# Side-chain substitutions in a nanobody designed against a Paenibacillus response regulator

The target's only histidine lies on a helix, one turn from an arginine, at a site built from helices, strands and loops. The target is a Paenibacillus response regulator, possibly a single domain of it, and the binder is a 125-residue nanobody. All structures and binding outcomes here were computed, and none came from an experiment.

Target sequence: MDTILVVTDDSEIQDVFHAYLRNEGYFVIKVADGLETLNLVKSISFELVILDIQMLRTDSIQACIKIWKMSDTPMVLIKDLSKKT

Starting nanobody: QVQLVESGGGSVQAGGSLRLSCAASGSLFRYLTFGWFRQAPGKEREGVAALAVYYGNTYYADSVKGRFTVSLDNAKNTVYLQMNSLKPEDTALYYCAADFTVGRASVDPSKYDYWGQGTQVTVSA

Here is the predicted structure of the unmutated complex.
């Protein structure tokens, strides 16, 4: 069963991706912490990592770089345009 | 995949205590959020309590605050519901549910992918 990781601290975004991706037949793991994303990618092989750009501050940027260096896992960056930076 | 096995249900007199257990099989226990739900005959299923393992945050329904406590044992991949000062209205089939969500404890049943079979709790007057 293919598993997708969703990384965002926005519970509404988590809920939307959970519902959509489960309906498409994926298992979905949801986290709000870029450092825990690293631990998960070390532990299991994801089909895709969806990363909220609103989390791309100091810790999330470092996590993204480390994942890219560690893994061939595809990554998608998302932004909720209803939120102002 | 996560398999959930509840235990600890039974019969008790009002004012008594029971501890329910929910053992999770599979890996990644620390990334789970657990919810306890209950359903009495003729009533809608209701959320009782929740625990998000990673941060340890909890939520309790108003009807059980001060009487019920959720806790965990990481070594056994198990979550507990300690039920004290039990009342006849606590009689229900109790369910453990889990989902891979870090940081948010919820009693919305639509948030949970994995469910146990349920364990009966009966509180007599």

Residues are numbered sequentially along each chain, without an antibody numbering scheme. Substitutions always refer to the binder, and each candidate was compared with the reference, the best design up to that point.

## 1. Y31H/D113I

Y31 in CDR1 and D113 in CDR3 had no assignable contacts, because the starting design could not be placed reliably on the target. The pair amounted to a downgrade in predicted binding. The candidate could not be placed reliably either, leaving no structural explanation.

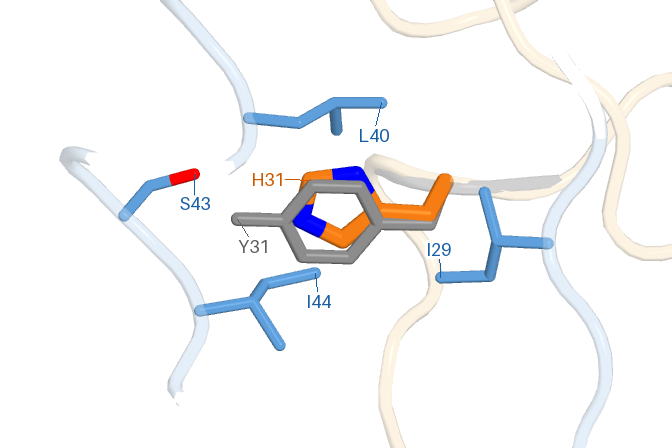
Y31H near target I29, L40, S43 and I44, with the old binder laid onto the new pose (old side chain gray, new orange, target residues blue). Dashes in these pictures mark polar contacts in a single prediction; the text counts only contacts that most of the models share.

## 2. Y54S

Y54 in CDR2 likewise had no defined partner. Computationally, the binder carrying Y54S compared favorably with the reference and replaced it. A credible pose emerged, with the serine grazing target E36. Removing a bulky ring may have let the loop settle beside this glutamate.

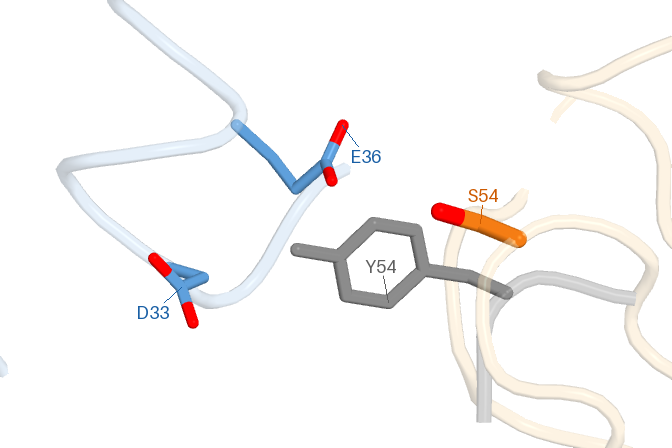
Y54S with target D33 and E36.

## 3. F100T/D113N

In CDR3, F100 rested against target I29 and formed a main-chain hydrogen bond with target K30. D113 hydrogen-bonded to target H18 and formed a salt bridge with target R22. Predicted binding favored the reference over F100T/D113N. The pose became uncertain, possibly through loss of the hydrophobic ring, the negative charge or both.

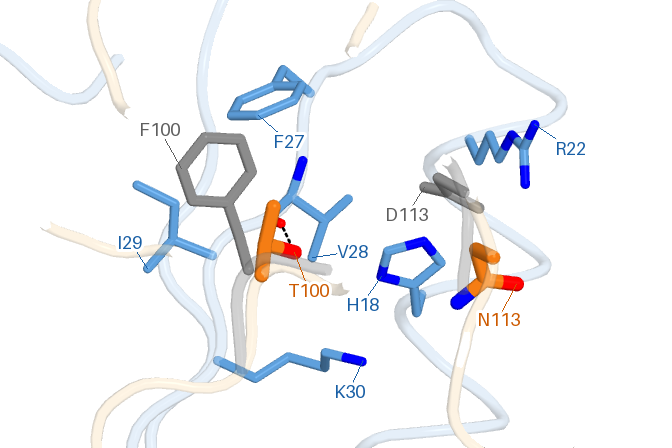
F100T/D113N with target H18, R22, F27, I29 and K30.

## 4. Y31D

Y31 lay against L40 and I44, a hydrophobic patch on the target. Introduced into the reference, Y31D greatly weakened predicted binding. No dependable pose remained, probably because a carboxylate is costly to bury against aliphatic side chains.

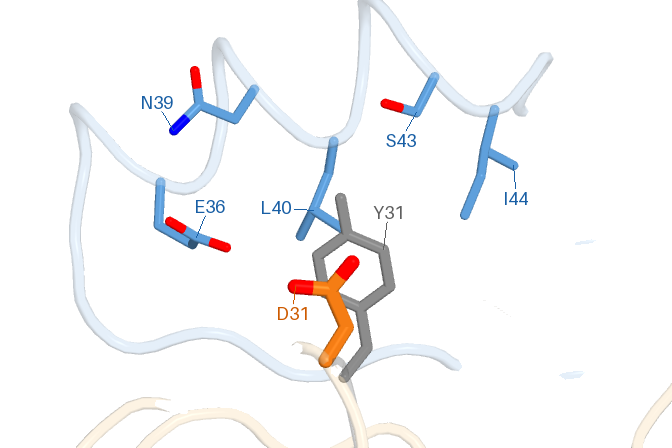
Y31D with target L40, S43 and I44.

## 5. Y31T/Y55R

Y31 covered target L40 and I44, while Y55 in CDR2 hydrogen-bonded to target D33. Together the substitutions were a predicted upgrade, and both were carried forward.

T31 met target I29, R55 formed a salt bridge with target E36, and binder V102 gained packing against E36 and L40. Binder R30 lost its own bridge to E36, binder T101 its hydrogen bond to target K30, and binder R104 its packing with target S11. The new charge pairing may have helped, but this comparison could not separate the substitutions.

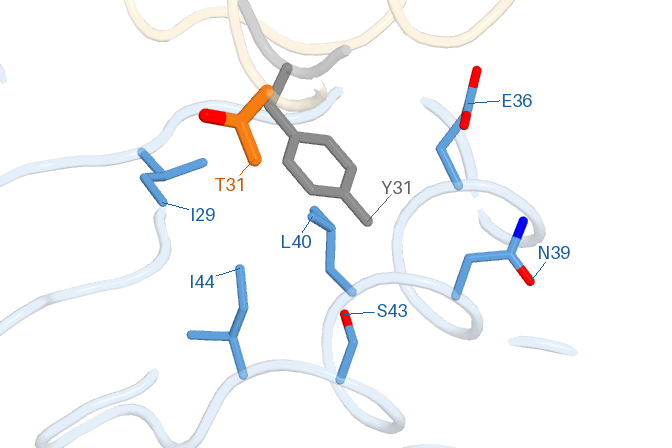
Y31T with target I29, L40 and I44.

## 6. S54Y/R55Y

Both residues engaged target E36, S54 by a hydrogen bond and R55 by a salt bridge. In the calculations, the binder with both tyrosines restored bound far less favorably than the reference. Y54 only skimmed target N39, Y55 leaned against E36, and binder V102 lost its packing there. The rings appeared to be poor replacements for a small hydroxyl and a positive charge beside this glutamate.

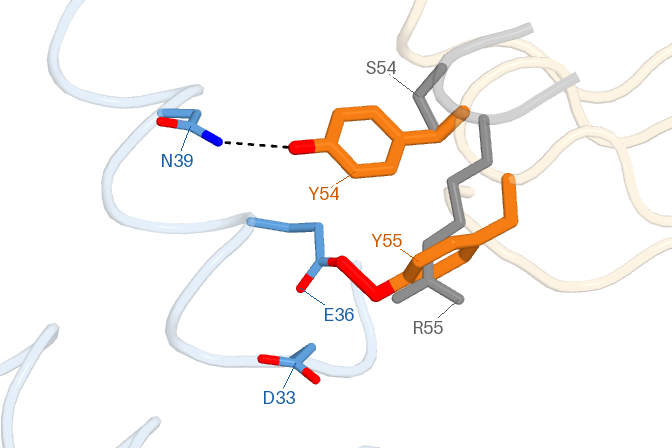
S54Y/R55Y with target D33, E36 and N39.

## 7. F100M

F100 lay against target F27 and I29 and made backbone hydrogen bonding with target K30. Between F100M and the reference, the predicted advantage went to the reference. Methionine kept the same interactions, so the contacts did not explain the result. A rigid ring may simply fit this surface better than a flexible chain.

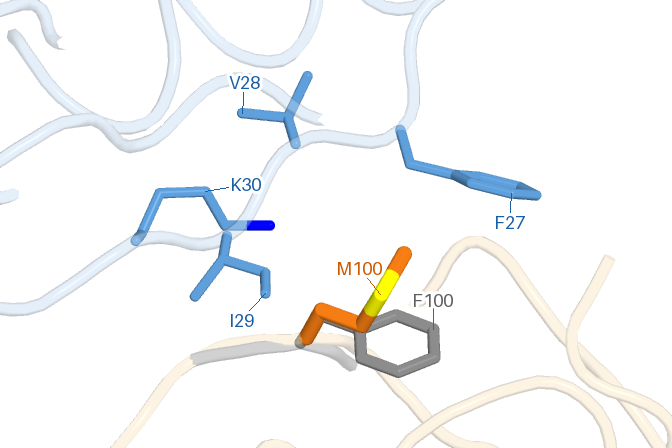
F100M with target F27, I29 and K30.

## 8. R55K/T101D

R55 formed a salt bridge with target E36, and T101 in CDR3 lightly touched target Q14 and K30. Built into the reference, R55K/T101D was predicted to loosen binding severely. K55 made only glancing contact with target D33 and E36, and D101 lay against K30 without a salt bridge. Lysine may lack the reach and geometry of arginine here, although the aspartate could also have been responsible.

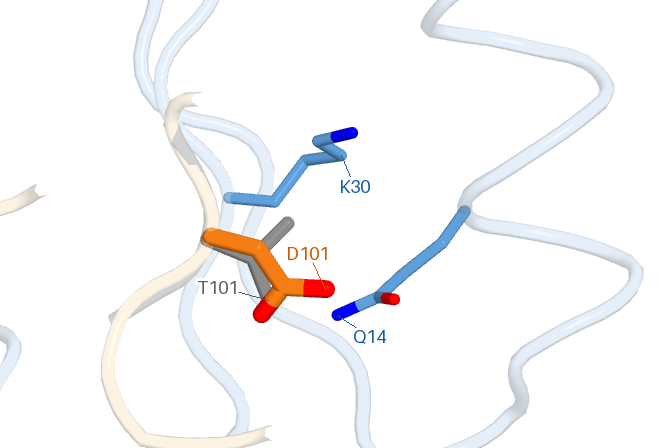
T101D with target Q14 and K30.

## 9. D113E

D113 lay against target H18, hydrogen-bonded to it and formed a salt bridge with target R22. D113E counted as an upgrade in modelled binding and entered the reference. Glutamate kept both polar interactions, while its packing shifted from H18 to R22. The extra methylene probably let the carboxylate reach these partners more comfortably.

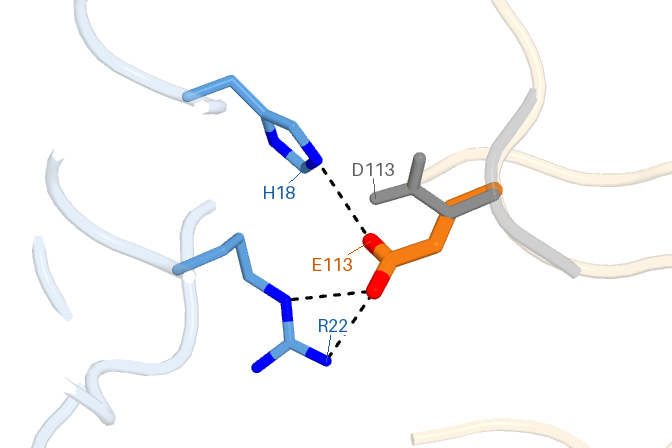
D113E with target H18 and R22.

## 10. R104E

R104 in CDR3 hovered at the edge of target D9, D10, S11, Q14 and A32. The binder carrying R104E was computed to bind less well than the reference. Glutamate retained only a faint contact with A32, and binder R55 lost its packing against target E36. Repulsion from the target aspartates was a plausible cause.

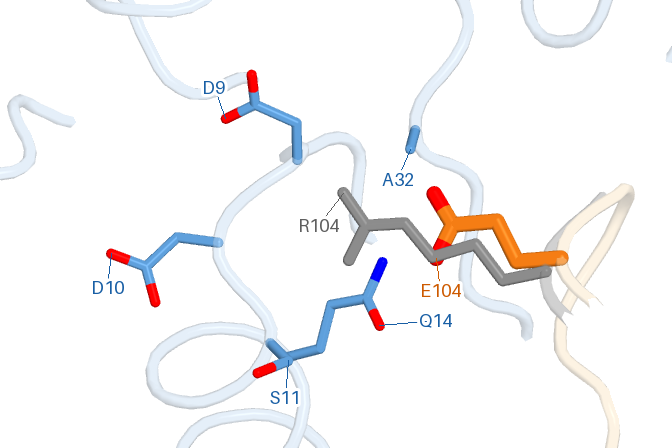
R104E with target D9, D10, S11, Q14 and A32.

## 11. R104Y

The same arginine, loosely associated with the target surface around D9 and D10, was changed to tyrosine. The binding prediction put the reference ahead. Y104 made no persistent contact with the target. Since neutral and acidic replacements both fell short, a long cationic side chain seemed useful here even without close packing.

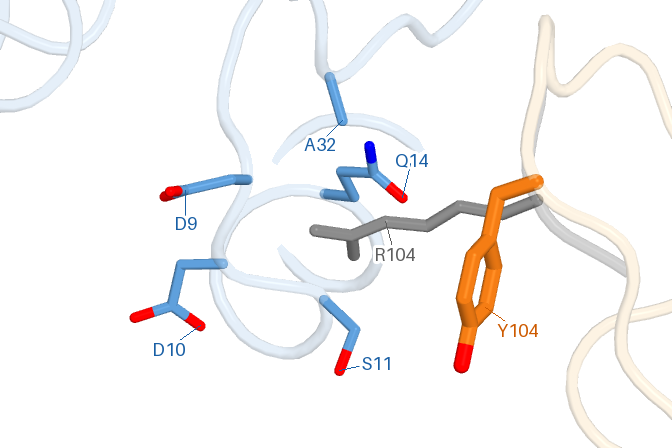
R104Y with target D9, D10, S11, Q14 and A32.

## 12. T31Y

T31 was in only marginal contact with target I29, L40 and I44. Restoring tyrosine left predicted binding about the same, and threonine was retained.

Y31 covered L40 and I44 and hydrogen-bonded to target S43. However, binder R55 lost its salt bridge and packing with target E36, and binder V102 lost its packing with L40, so gains and losses may have cancelled. The tie also suggested that Y55R had supplied most of the improvement in candidate 5.

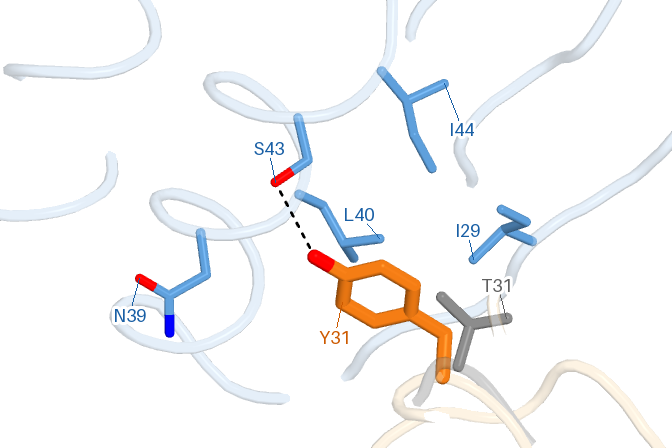
T31Y with target I29, L40, S43 and I44.

## 13. G103R

G103 in CDR3 just brushed target E36. G103R represented a large downgrade in predicted binding. The binder could no longer be positioned with confidence. Despite the nearby acid, there may have been no room for arginine, or the loop may have needed a backbone conformation that favors glycine.

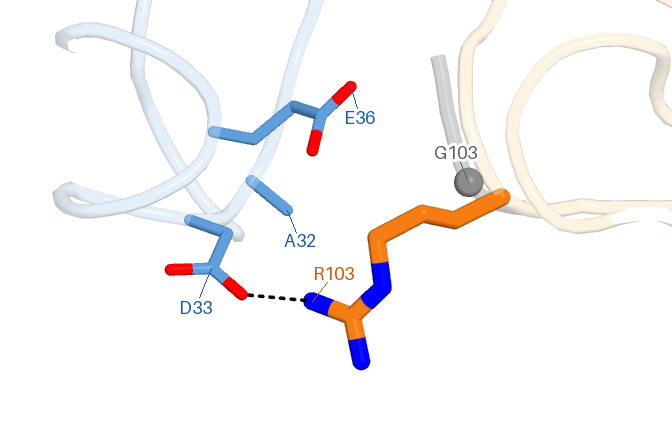
G103R with target A32, D33 and E36.

## 14. V102A

V102 in CDR3 formed a main-chain hydrogen bond with target K30 and nestled against target V31, E36 and L40. Computationally, the V102A binder compared very unfavorably with the reference. Alanine kept the backbone bond and the V31 contact but no longer reached E36 or L40, and binder R55 lost its hold on E36. The smaller side chain probably left this space underfilled.

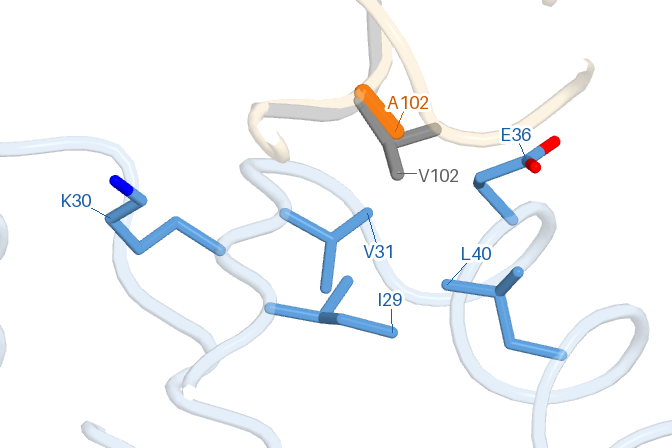
V102A with target K30, V31, E36 and L40.

## 15. E113W

E113 hydrogen-bonded to target H18 and lay along target R22, forming a salt bridge with it. Against E113W, the reference held a wide lead in predicted binding. Tryptophan rested on H18 but made neither polar interaction. A hydrogen bond gained between binder T101 and target K30 apparently could not compensate.

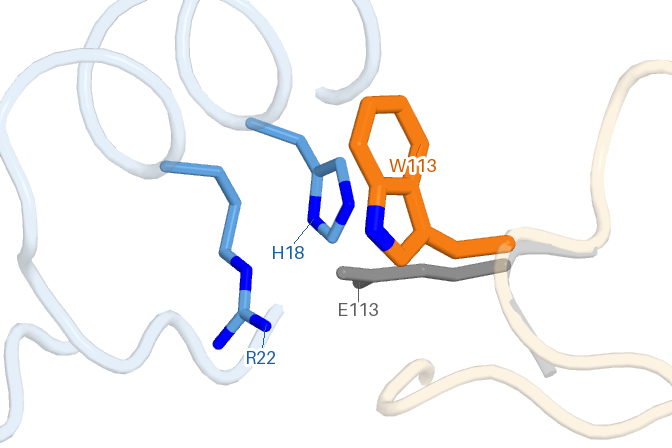
E113W with target H18 and R22.

## 16. K111H/E113T

K111 in CDR3 lay against target D15 in a salt bridge, while E113 engaged H18 and R22 on the same target helix. Engineered into the reference, K111H/E113T sharply reduced computed binding. H111 only grazed target S11 and D15, T113 kept just the H18 hydrogen bond, and binder S54 lost its bond to target E36. Losing the charge pairs was the likely cause, although their separate contributions were unresolved.

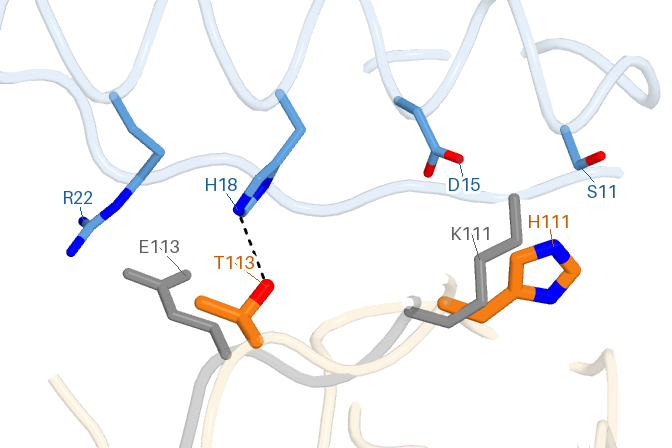
K111H/E113T with target S11, D15, H18 and R22.

## 17. E113Y

E113, the partner of target H18 and R22, was changed to tyrosine. This was a major setback for predicted binding. The ring contacted both residues without a hydrogen bond or salt bridge, while binder T101 again gained a bond to target K30. As with tryptophan, aromatic packing seemed unable to replace a carboxylate.

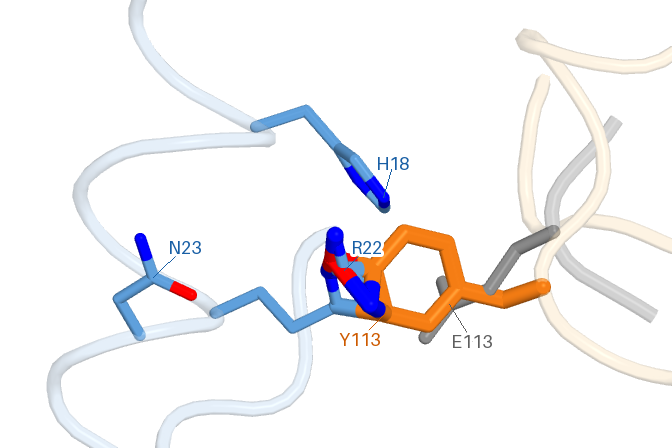
E113Y with target H18, R22 and N23.

## 18. T101Q/A105V

T101 made only slight contact with target Q14 and K30, and A105, also in CDR3, had no lasting target contact. The binder carrying T101Q/A105V was modelled to bind more favorably and became the reference.

Q101 hydrogen-bonded to Q14 and lay against K30, although binder R55 lost its packing with target E36. V105 remained without a steady partner. The longer reach of glutamine offered the visible explanation, but an indirect effect of valine on the loop could not be excluded.

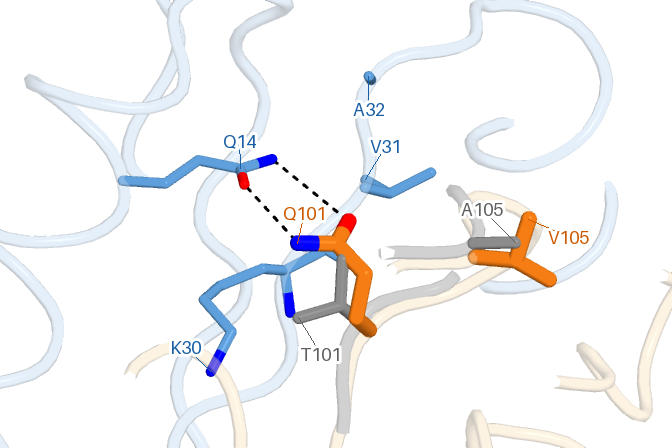
T101Q/A105V with target Q14, K30, V31 and A32.

## 19. V102I

V102 sat against target V31, E36 and L40, with its backbone bonded to target K30. In predicted binding, the reference beat V102I by a large margin. Isoleucine kept the K30, V31 and L40 contacts but exchanged E36 for target I29. Hydrogen bonds from binder Q101 to target Q14 and from binder Y114 to target R22 disappeared. The added carbon may have displaced CDR3, which, together with V102A, suggested a space closely matched to valine.

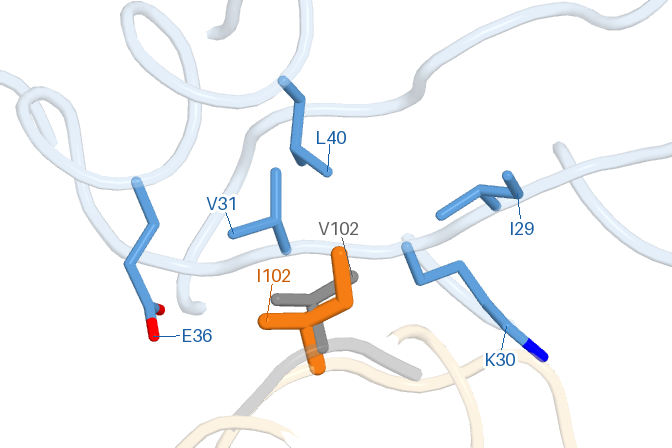
V102I with target I29, K30, V31, E36 and L40.

## What the predictions favor at this site

The best design was candidate 18, carrying Y31T/Y54S/Y55R/T101Q/A105V/D113E. It had a confidently modelled interface and was predicted to bind far better than the starting nanobody.

Final nanobody: QVQLVESGGGSVQAGGSLRLSCAASGSLFRTLTFGWFRQAPGKEREGVAALAVSRGNTYYADSVKGRFTVSLDNAKNTVYLQMNSLKPEDTALYYCAADFQVGRVSVDPSKYEYWGQGTQVTVSA

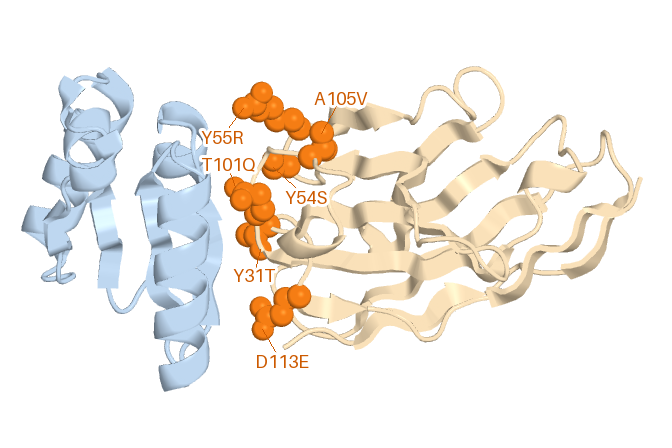
The final complex, with the target pale blue, the binder pale orange and side chains that differ from the start as orange spheres.

The predictions favored a CDR3 whose backbone paired with the target strand at K30 through binder positions 100 and 102. Phenylalanine was preferred at 100, against target I29, and valine at 102, against target V31, E36 and L40. Glutamine at 101 reached target Q14, though it was tested only alongside V105.

Complementary charges surrounded this core. Glutamate at binder 113 suited target H18 and R22, binder K111 paired with target D15, and binder D99, which was never varied, paired with target K30. Arginine was preferred at binder 104, where it finally hydrogen-bonded to the backbone of target D9. Target E36 was best served by a small serine at binder 54 and an arginine at 55. Binder position 31 tolerated threonine or tyrosine.

The predictions argued against an acid at binder 31 or 104, an aromatic ring at 54, 104 or 113, arginine in place of G103, and either shrinking or enlarging V102.